Researcher: The target is a GNAT family N-acetyltransferase from Xanthomonadaceae.

Target sequence: MEVEHQAQAIQTVAALAQDTRSLLCIYSRELDPGLLDAPAVLDALRALAVHHRGAQIRILMQDPLVPQRAGSALLTLAQRLPSSFVLRAVDEPVDRSYAGAFVASDGGGYYFRPLGHRFEGEAELAAPGRSRQLRDEFGRFWERARPCTELRALGL

Starting binder: MNLSDDELIDIVLNSTAKELKELYEKYKKELSEEVLQVMMYVVKAEMAKKYDSEEYKEMDKLYEAIFAYSLKK

In silico complex, binder last:
């Protein structure tokens, strides 16, 4: 399924969060203003955190300073639910060259953007093989990532 | 003008997309990478409010222009 527009992207990410049982992986550039801070997405992420004990929403970003300076609503939500949100920043030079962005859910869905500053991409709500592949790739980026010292004042 | 990056970022965060277009077109050679990245963030956030409008299309052009310029720096 192709995602071409912002409204489709919002609907897709909200659905992925709604289908998540214990692990949602989000690889972003600067927390995707207009997407990850959209009310439908924030509501779905909050519901995941509140209704699924032990669930983790892991967020990896290229640049944590920009959304921190801008006062991102996603960071506000994460601050209120610190046991559920884990945030890291890309640290290795080779990983900074990665142009894409993606969301992968342990519910079997994914949303992949080859150019992470755009919404255009592909998504499937039921593609467990592809979702697992993306979660494995996320895990490799995640292990090389650093804590977001920029967000420490927010308790993150 | 001799504004610091922090002063420019505060201006950008409080600017409309039209004001950002003017600022970018007039001063792009003087804007640091950090300021340009904050401009892109604000333009993208403003686009979200105006989906399916002529303003959206103009903001998308501005966003892509800043992105292309930032890659060349």
């Amino acid at each position: 399924m192709e995602v071409e527009h912002q409204a489709q992207a919002i609907q897709t990410v909200a659905a992925l969060a709604q289908d998540t049982r214990s692990l949602l992986c989000i690889y972003s550039r600067e927390l995707d203003p207009g997407l990850l801070d959209a009310p439908a997405v924030l509501d779905a992420l909050r519901a995941l955190a509140v209704h699924h004990r032990g669930a983790q929403i892991r967020i990896l970003m290229q640049d944590p300073l920009v959304p921190q300076r801008a006062g991102s609503a996603l960071l506000t939500l994460a601050q209120r639910l610190p046991s559920s949100f884990v945030l890291r920043a890309v640290d290795e030079p080779v990983d900074r060259s990665y142009a894409g962005a993606f969301v992968a859910s342990d519910g079997g869905g994914y949303y992949f953007r080859p150019l992470g500053h755009r919404f255009e991409g592909e998504a499937e709500l039921a593609a467990p093989g592809r979702s697992r592949q993306l979660r494995d790739e996320f895990g490799r980026f995640w292990e090389r990532a650093r804590p977001c010292t920029e967000l420490r004042a927010l308790g993150l | 003008m001799n504004l610091s990056d922090d002063e420019l970022i505060d201006i950008v965060l409080n600017s409309t997309a039209k004001e950002l277009k003017e600022l970018y077109e007039k001063y792009k050679k003087e804007l640091s990478e950090e300021v340009l990245q904050v401009m892109m963030y604000v333009v993208k956030a403003e686009m979200a409010k105006k989906y399916d409008s002529e303003e959206y299309k103009e903001m998308d052009k501005l966003y892509e222009a800043i992105f292309a310029y930032s890659l060349k720096k």

Every structure and outcome here is computed, and none is measured.

How does the first trial, D6E with Y63I, fare?

Modeller: It is computed to be unfavorable. In the parent sequence, the best design so far, Asp6 in helix 1 forms a salt bridge with target Arg69, and Tyr63 in helix 4 rests against target His117. The variant has no reliable placement, and neither substitution can be singled out.

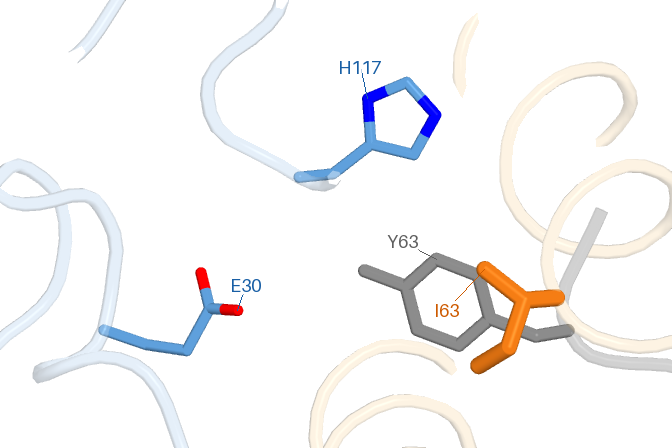
Y63I is shown with the old side chain in gray, the new one in orange, and target Glu30 and His117 in blue. In every panel, a dashed line is a polar contact in that particular model; the text counts only contacts that most of the models share.

Researcher: What about D6G with Y63Q?

Modeller: This pair is inferior by the score. Glycine removes the charge facing target Arg69, and glutamine removes the ring against target His117. Either loss could matter, but the new contacts are uncertain.

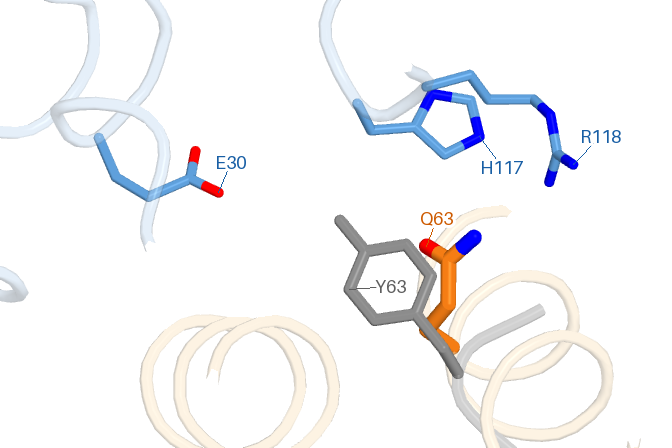
Y63Q appears with target Glu30, His117 and Arg118.

Researcher: And A48T, in helix 3?

Modeller: It is predicted to be tolerated, with no real change, and is not kept. Alanine touches target Gly34, and the larger threonine also reaches target Gln6, to no evident benefit.

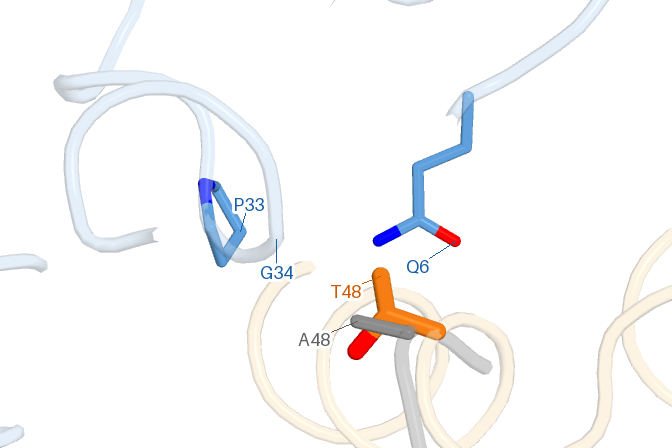
A48T is drawn with target Gln6, Pro33 and Gly34.

Researcher: What does Y41R with M47L do in that helix?

Modeller: The pair is predicted to be damaging. Binder Tyr41 lies against target Glu30, Pro33, Val66, Pro67 and Ala70, whereas binder Met47 only grazes target Gln6. A charged arginine may suit that largely nonpolar patch poorly, though the variant cannot be placed with confidence.

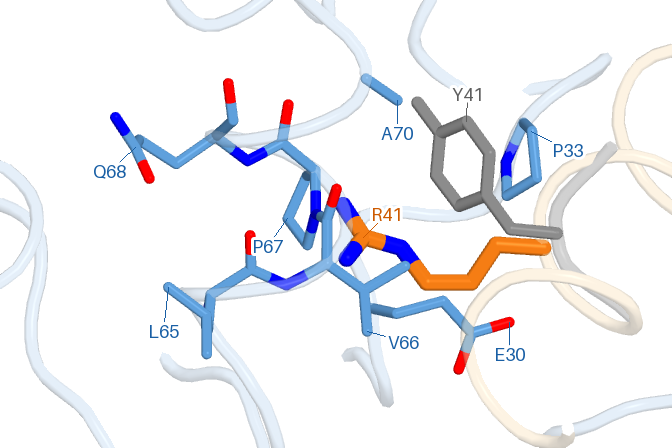
Y41R is overlaid on the earlier pose, with target residues including Glu30, Pro33 and Val66.

Researcher: How about Y41I alone?

Modeller: It is far inferior by the score, and no dependable pose emerges. Isoleucine is nonpolar but shorter and branched, so the patch probably needs more than hydrophobicity, perhaps tyrosine's reach and flat face.

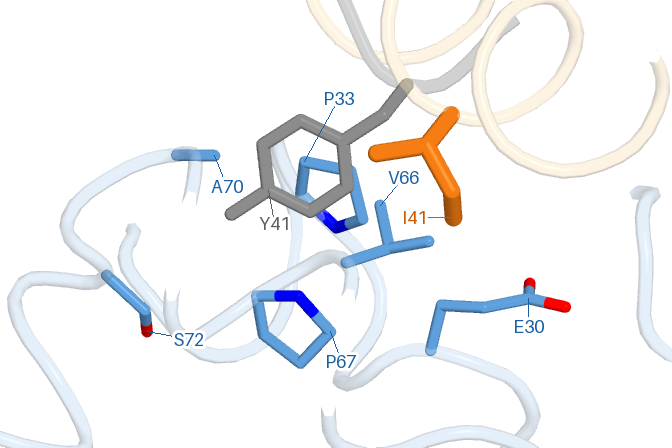
Y41I is shown with target residues including Pro33, Val66 and Ala70.

Researcher: What comes of F67D with S70K, in helix 4?

Modeller: They are about level by the score, so the parent sequence stays. Binder position 67 trades packing on target His117 for a salt bridge with target Arg29, while position 70 makes no lasting contact either way. Elsewhere, packing is gained at target Asp63, Leu65 and His117 and lost at target Gly34, Pro67 and Phe119, which may balance out.

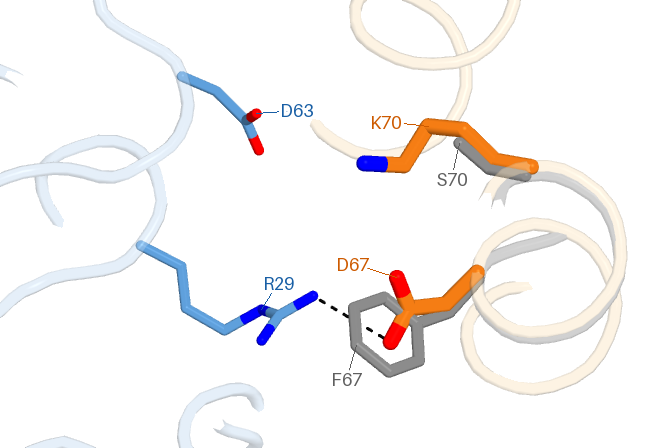
F67D and S70K appear with target Arg29 and Asp63, the old binder overlaid on the new pose.

Researcher: And Y41L?

Modeller: Leucine is computed to be strongly unfavorable, leaving the binder's position unresolved. It branches differently from isoleucine, yet apparently it too cannot cover the surface around target Pro33 and Val66 as tyrosine does.

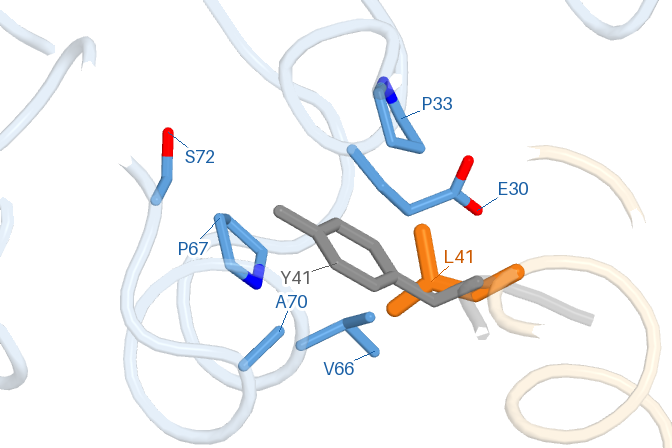
Y41L is drawn with target residues including Glu30, Pro33 and Val66.

Researcher: What happens with D6L and Y56R?

Modeller: Together they are predicted to be damaging. Leucine cannot keep the salt bridge to target Arg69, and arginine replaces a helix 4 tyrosine that only brushes target Gln6 and Phe119. Without a trustworthy pose, the cause stays open.

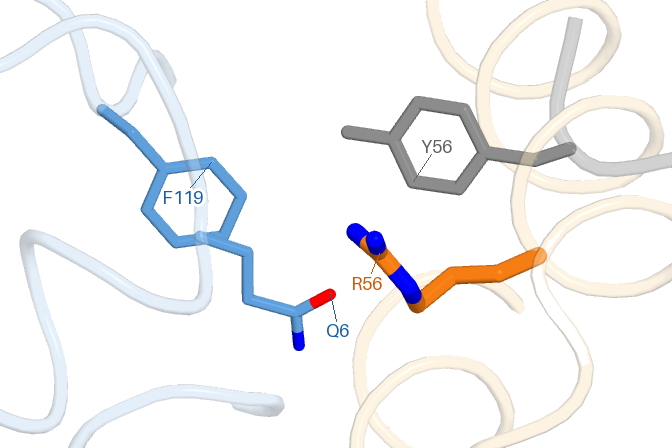
Y56R appears with target Gln6 and Phe119.

Researcher: What about Y63N by itself?

Modeller: It is inferior by the score. The new contacts are uncertain, but a small amide probably cannot replace a broad ring against target His117. This trial isolates a contribution from binder Tyr63.

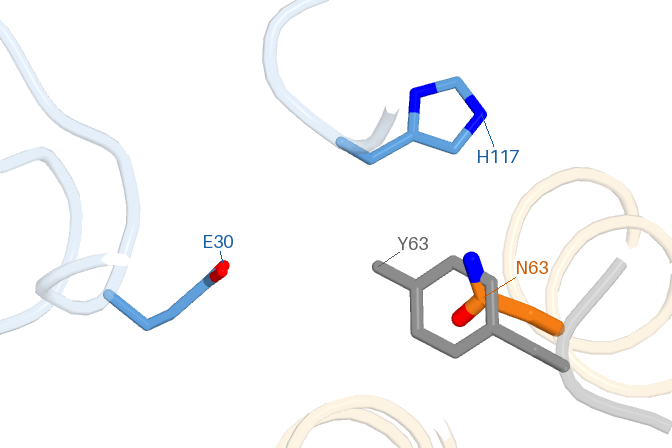
Y63N is shown with target Glu30 and His117.

Researcher: How does E33R with Y51E fare?

Modeller: The pair is computed to be favorable, and both enter the parent sequence. Binder position 33, in helix 3, has no stable contact before or after. In the binder's loop, Tyr51 packs against target His5 and Gln6 and hydrogen-bonds to that histidine, while Glu51 holds no steady contact. Binder Tyr63 gains a hydrogen bond to the backbone of target His117, and binder Ala48 leaves target Gly34. These contacts do not clearly explain the gain.

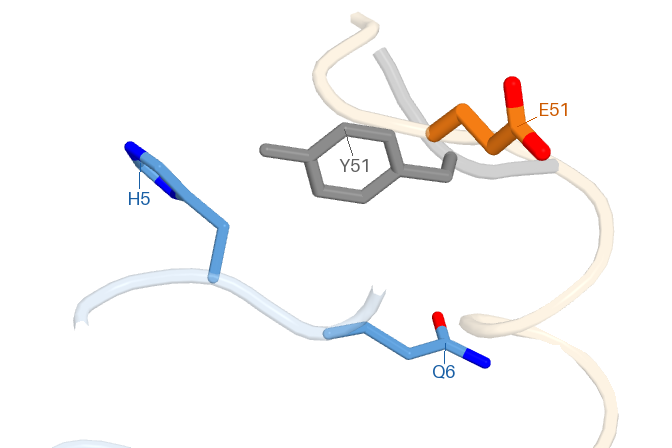
Y51E is drawn with target His5 and Gln6.

Researcher: And Q37A with E54P?

Modeller: This variant is superior by the score and becomes the parent sequence. Binder position 37 skims target Asp63 and Val66 with either residue, and position 54 has no persistent contact. Alanine may stabilize helix 3, or proline may stiffen the loop, but the contacts offer no explanation.

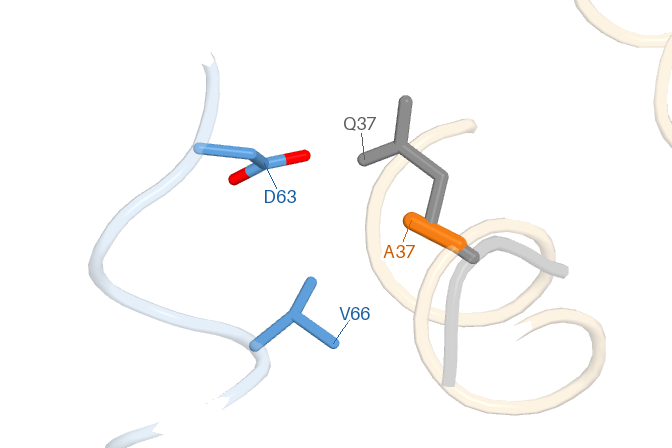
Q37A appears with target Asp63 and Val66.

Researcher: What does Y41I with K44L give?

Modeller: It is predicted to be severely damaging, with no credible placement. Besides the tyrosine, it removes binder Lys44, whose long chain lies against target Pro33 and Phe119. Y41I is already costly alone, so leucine's share is unknown.

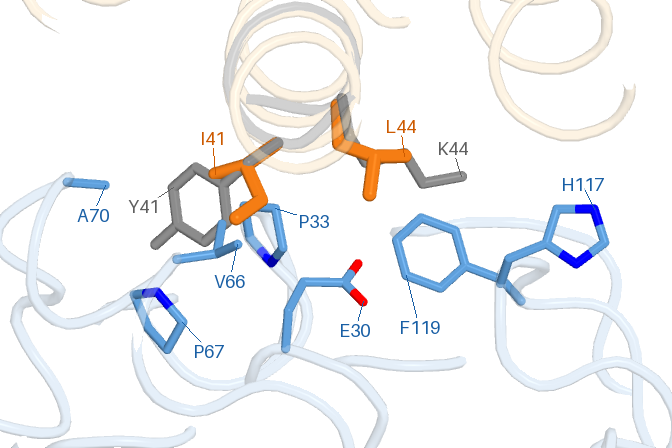
Y41I and K44L are overlaid on the earlier pose, with target residues including Pro33, Val66 and Phe119.

Researcher: And Y41L with F67L?

Modeller: That is far inferior by the score. The binder gives up one ring at the target's Pro33 patch and another at target His117, and its pose becomes uncertain. The earlier Y41L trial suggests the first loss could suffice.

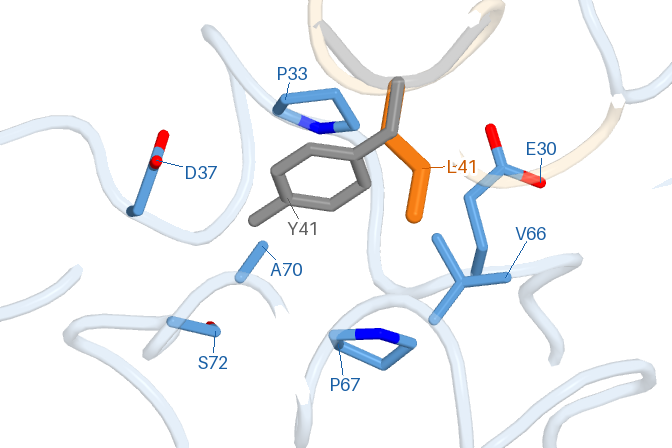
Y41L is overlaid on the earlier pose, with target residues including Pro33, Val66 and Ala70.

Researcher: How about Y41Q with F67I?

Modeller: The combination is computed to be highly unfavorable. The binder adopts a different pose, where its Gln41 packs against target Leu81 and Ser83 and hydrogen-bonds to target Ser83 and Ser84. Binder Ile67 finds no steady partner. The new polar contacts apparently do not make up for the original packing.

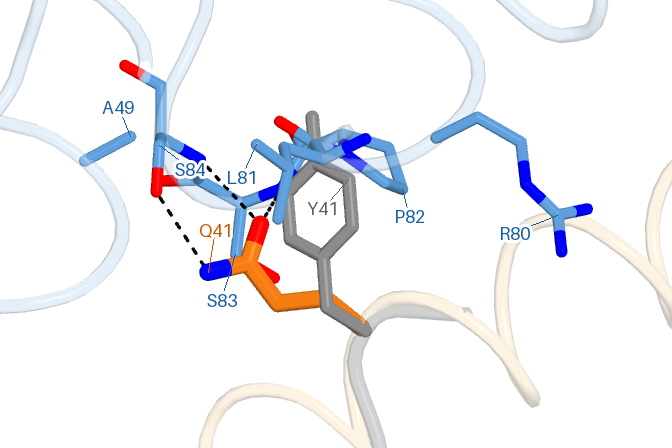
Y41Q appears with target residues including Leu81, Ser83 and Ser84, the old binder overlaid on the new pose.

Researcher: What does L13R do in helix 1?

Modeller: It is predicted to be damaging. Arginine keeps leucine's contact with target Ala70 and adds a hydrogen bond to its backbone. However, target Arg69 switches its salt bridge from binder Asp10 to binder Glu34, nearby packing shifts, and binder Tyr63 loses its hydrogen bond to target His117. The rearrangement may cost more than it gains.

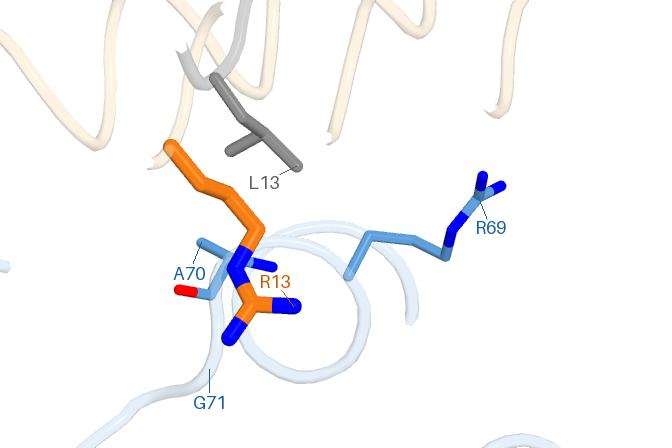
L13R is shown with target Arg69, Ala70 and Gly71.

Researcher: And Y41F with F67E?

Modeller: By the score, this pair is far inferior, and it has no reliable pose. Phenylalanine keeps the ring that faces target Pro33 but lacks the hydroxyl, while glutamate replaces the ring on target His117. The hydroxyl may matter, but this trial does not isolate it.

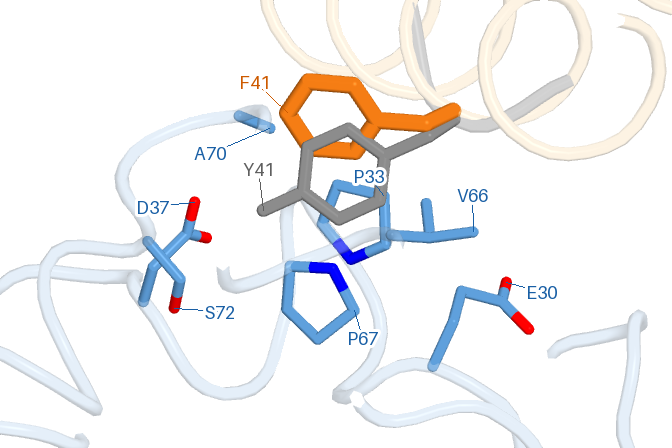
Y41F is overlaid on the earlier pose, with target residues including Glu30, Pro33 and Val66.

Researcher: What about L13I?

Modeller: It is computed to be strongly unfavorable. Both residues touch target Ala70, so the contacts do not explain the drop. Branching next to the backbone may fit helix 1 less well.

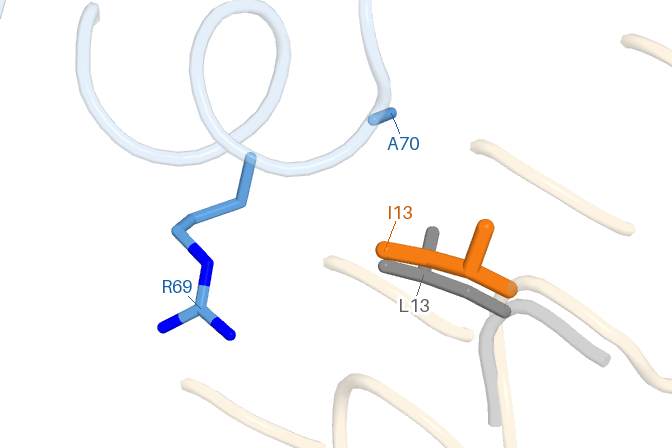
L13I is drawn with target Arg69 and Ala70.

Researcher: How does M47Y fare?

Modeller: It is inferior by the score. Methionine's slight contact with target Gln6 gives way to no stable contact, and binder Glu64 stops packing against target Arg118. The bulkier ring may disturb the fit indirectly.

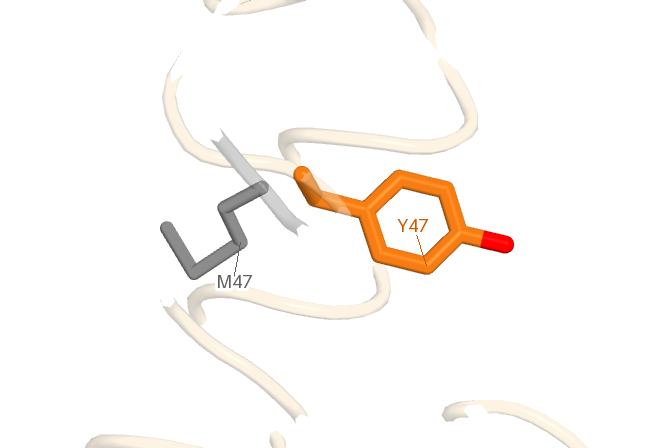
M47Y is shown with the old binder overlaid on the new pose and no target residue near enough to draw.

Researcher: And F67Q?

Modeller: Glutamine is predicted to be advantageous and joins the parent sequence. It lies against target Arg29, where phenylalanine lies against target His117. Binder Ala37 gains packing on target Asp63, although some packing at target Val66, Pro67 and Phe119 is lost, and binder Arg33 and Lys44 approach the like charges of target Arg96 and Arg113. Aspartate also reaches target Arg29, without a gain, in an earlier paired trial, so glutamine's length or neutrality may matter.

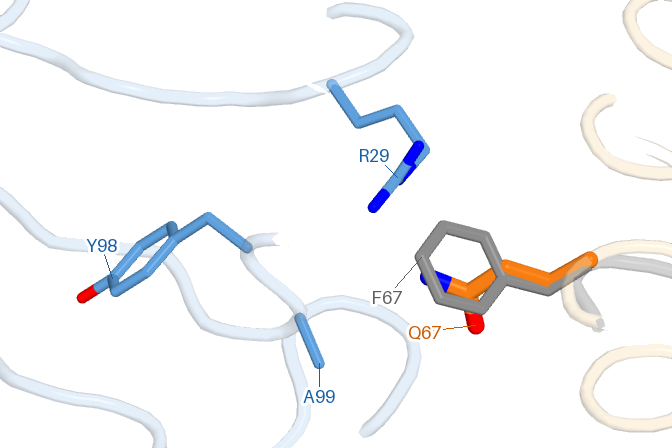
F67Q appears with target Arg29, Tyr98 and Ala99, the old binder overlaid on the new pose.

Researcher: Which design is best overall?

Modeller: The one carrying E33R, Q37A, Y51E, E54P and F67Q. It is far superior to the start by the score, and its interface is confidently predicted. In this model, binder Glu51 does contact target His5, Gln6 and Phe119.

Its sequence: MNLSDDELIDIVLNSTAKELKELYEKYKKELSREVLAVMMYVVKAEMAKKEDSPEYKEMDKLYEAIQAYSLKK

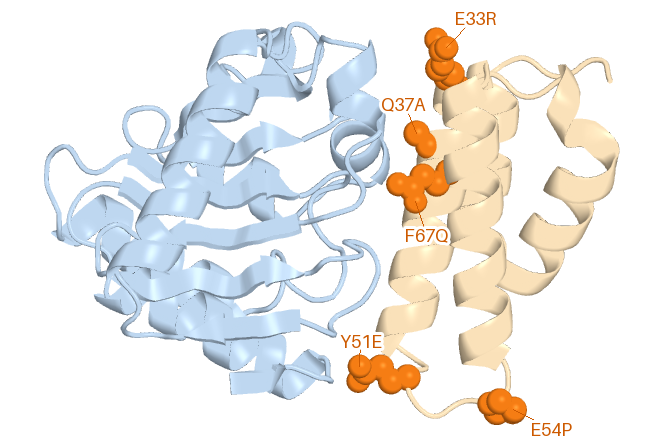
The whole complex shows the target in pale blue and the binder in pale orange, with side chains that differ from the start as orange spheres.

Researcher: What does this target want from a binder?

Modeller: The predictions most clearly favor tyrosine at binder position 41, spread across target Glu30, Pro33, Val66 and Ala70. They also favor leucine at 13 against target Ala70, tyrosine at 63 against target His117, and glutamine at 67 beside target Arg29.

Around these, binder Asp6 and Asp10 pair with target Arg69, binder Asp60 and Glu64 pair with target Arg118, and binder Lys44 spans target Pro33 and His117, though no trial isolates their contributions. Binder Arg33 with Glu51, and Ala37 with Pro54, are favored only as pairs.

The predictions argue against aliphatic residues at binder position 41, isoleucine or arginine at 13, asparagine at 63 and tyrosine at 47. Every paired variant that replaces binder Tyr41 or Asp6 also fares worse, so keeping both is the safer choice.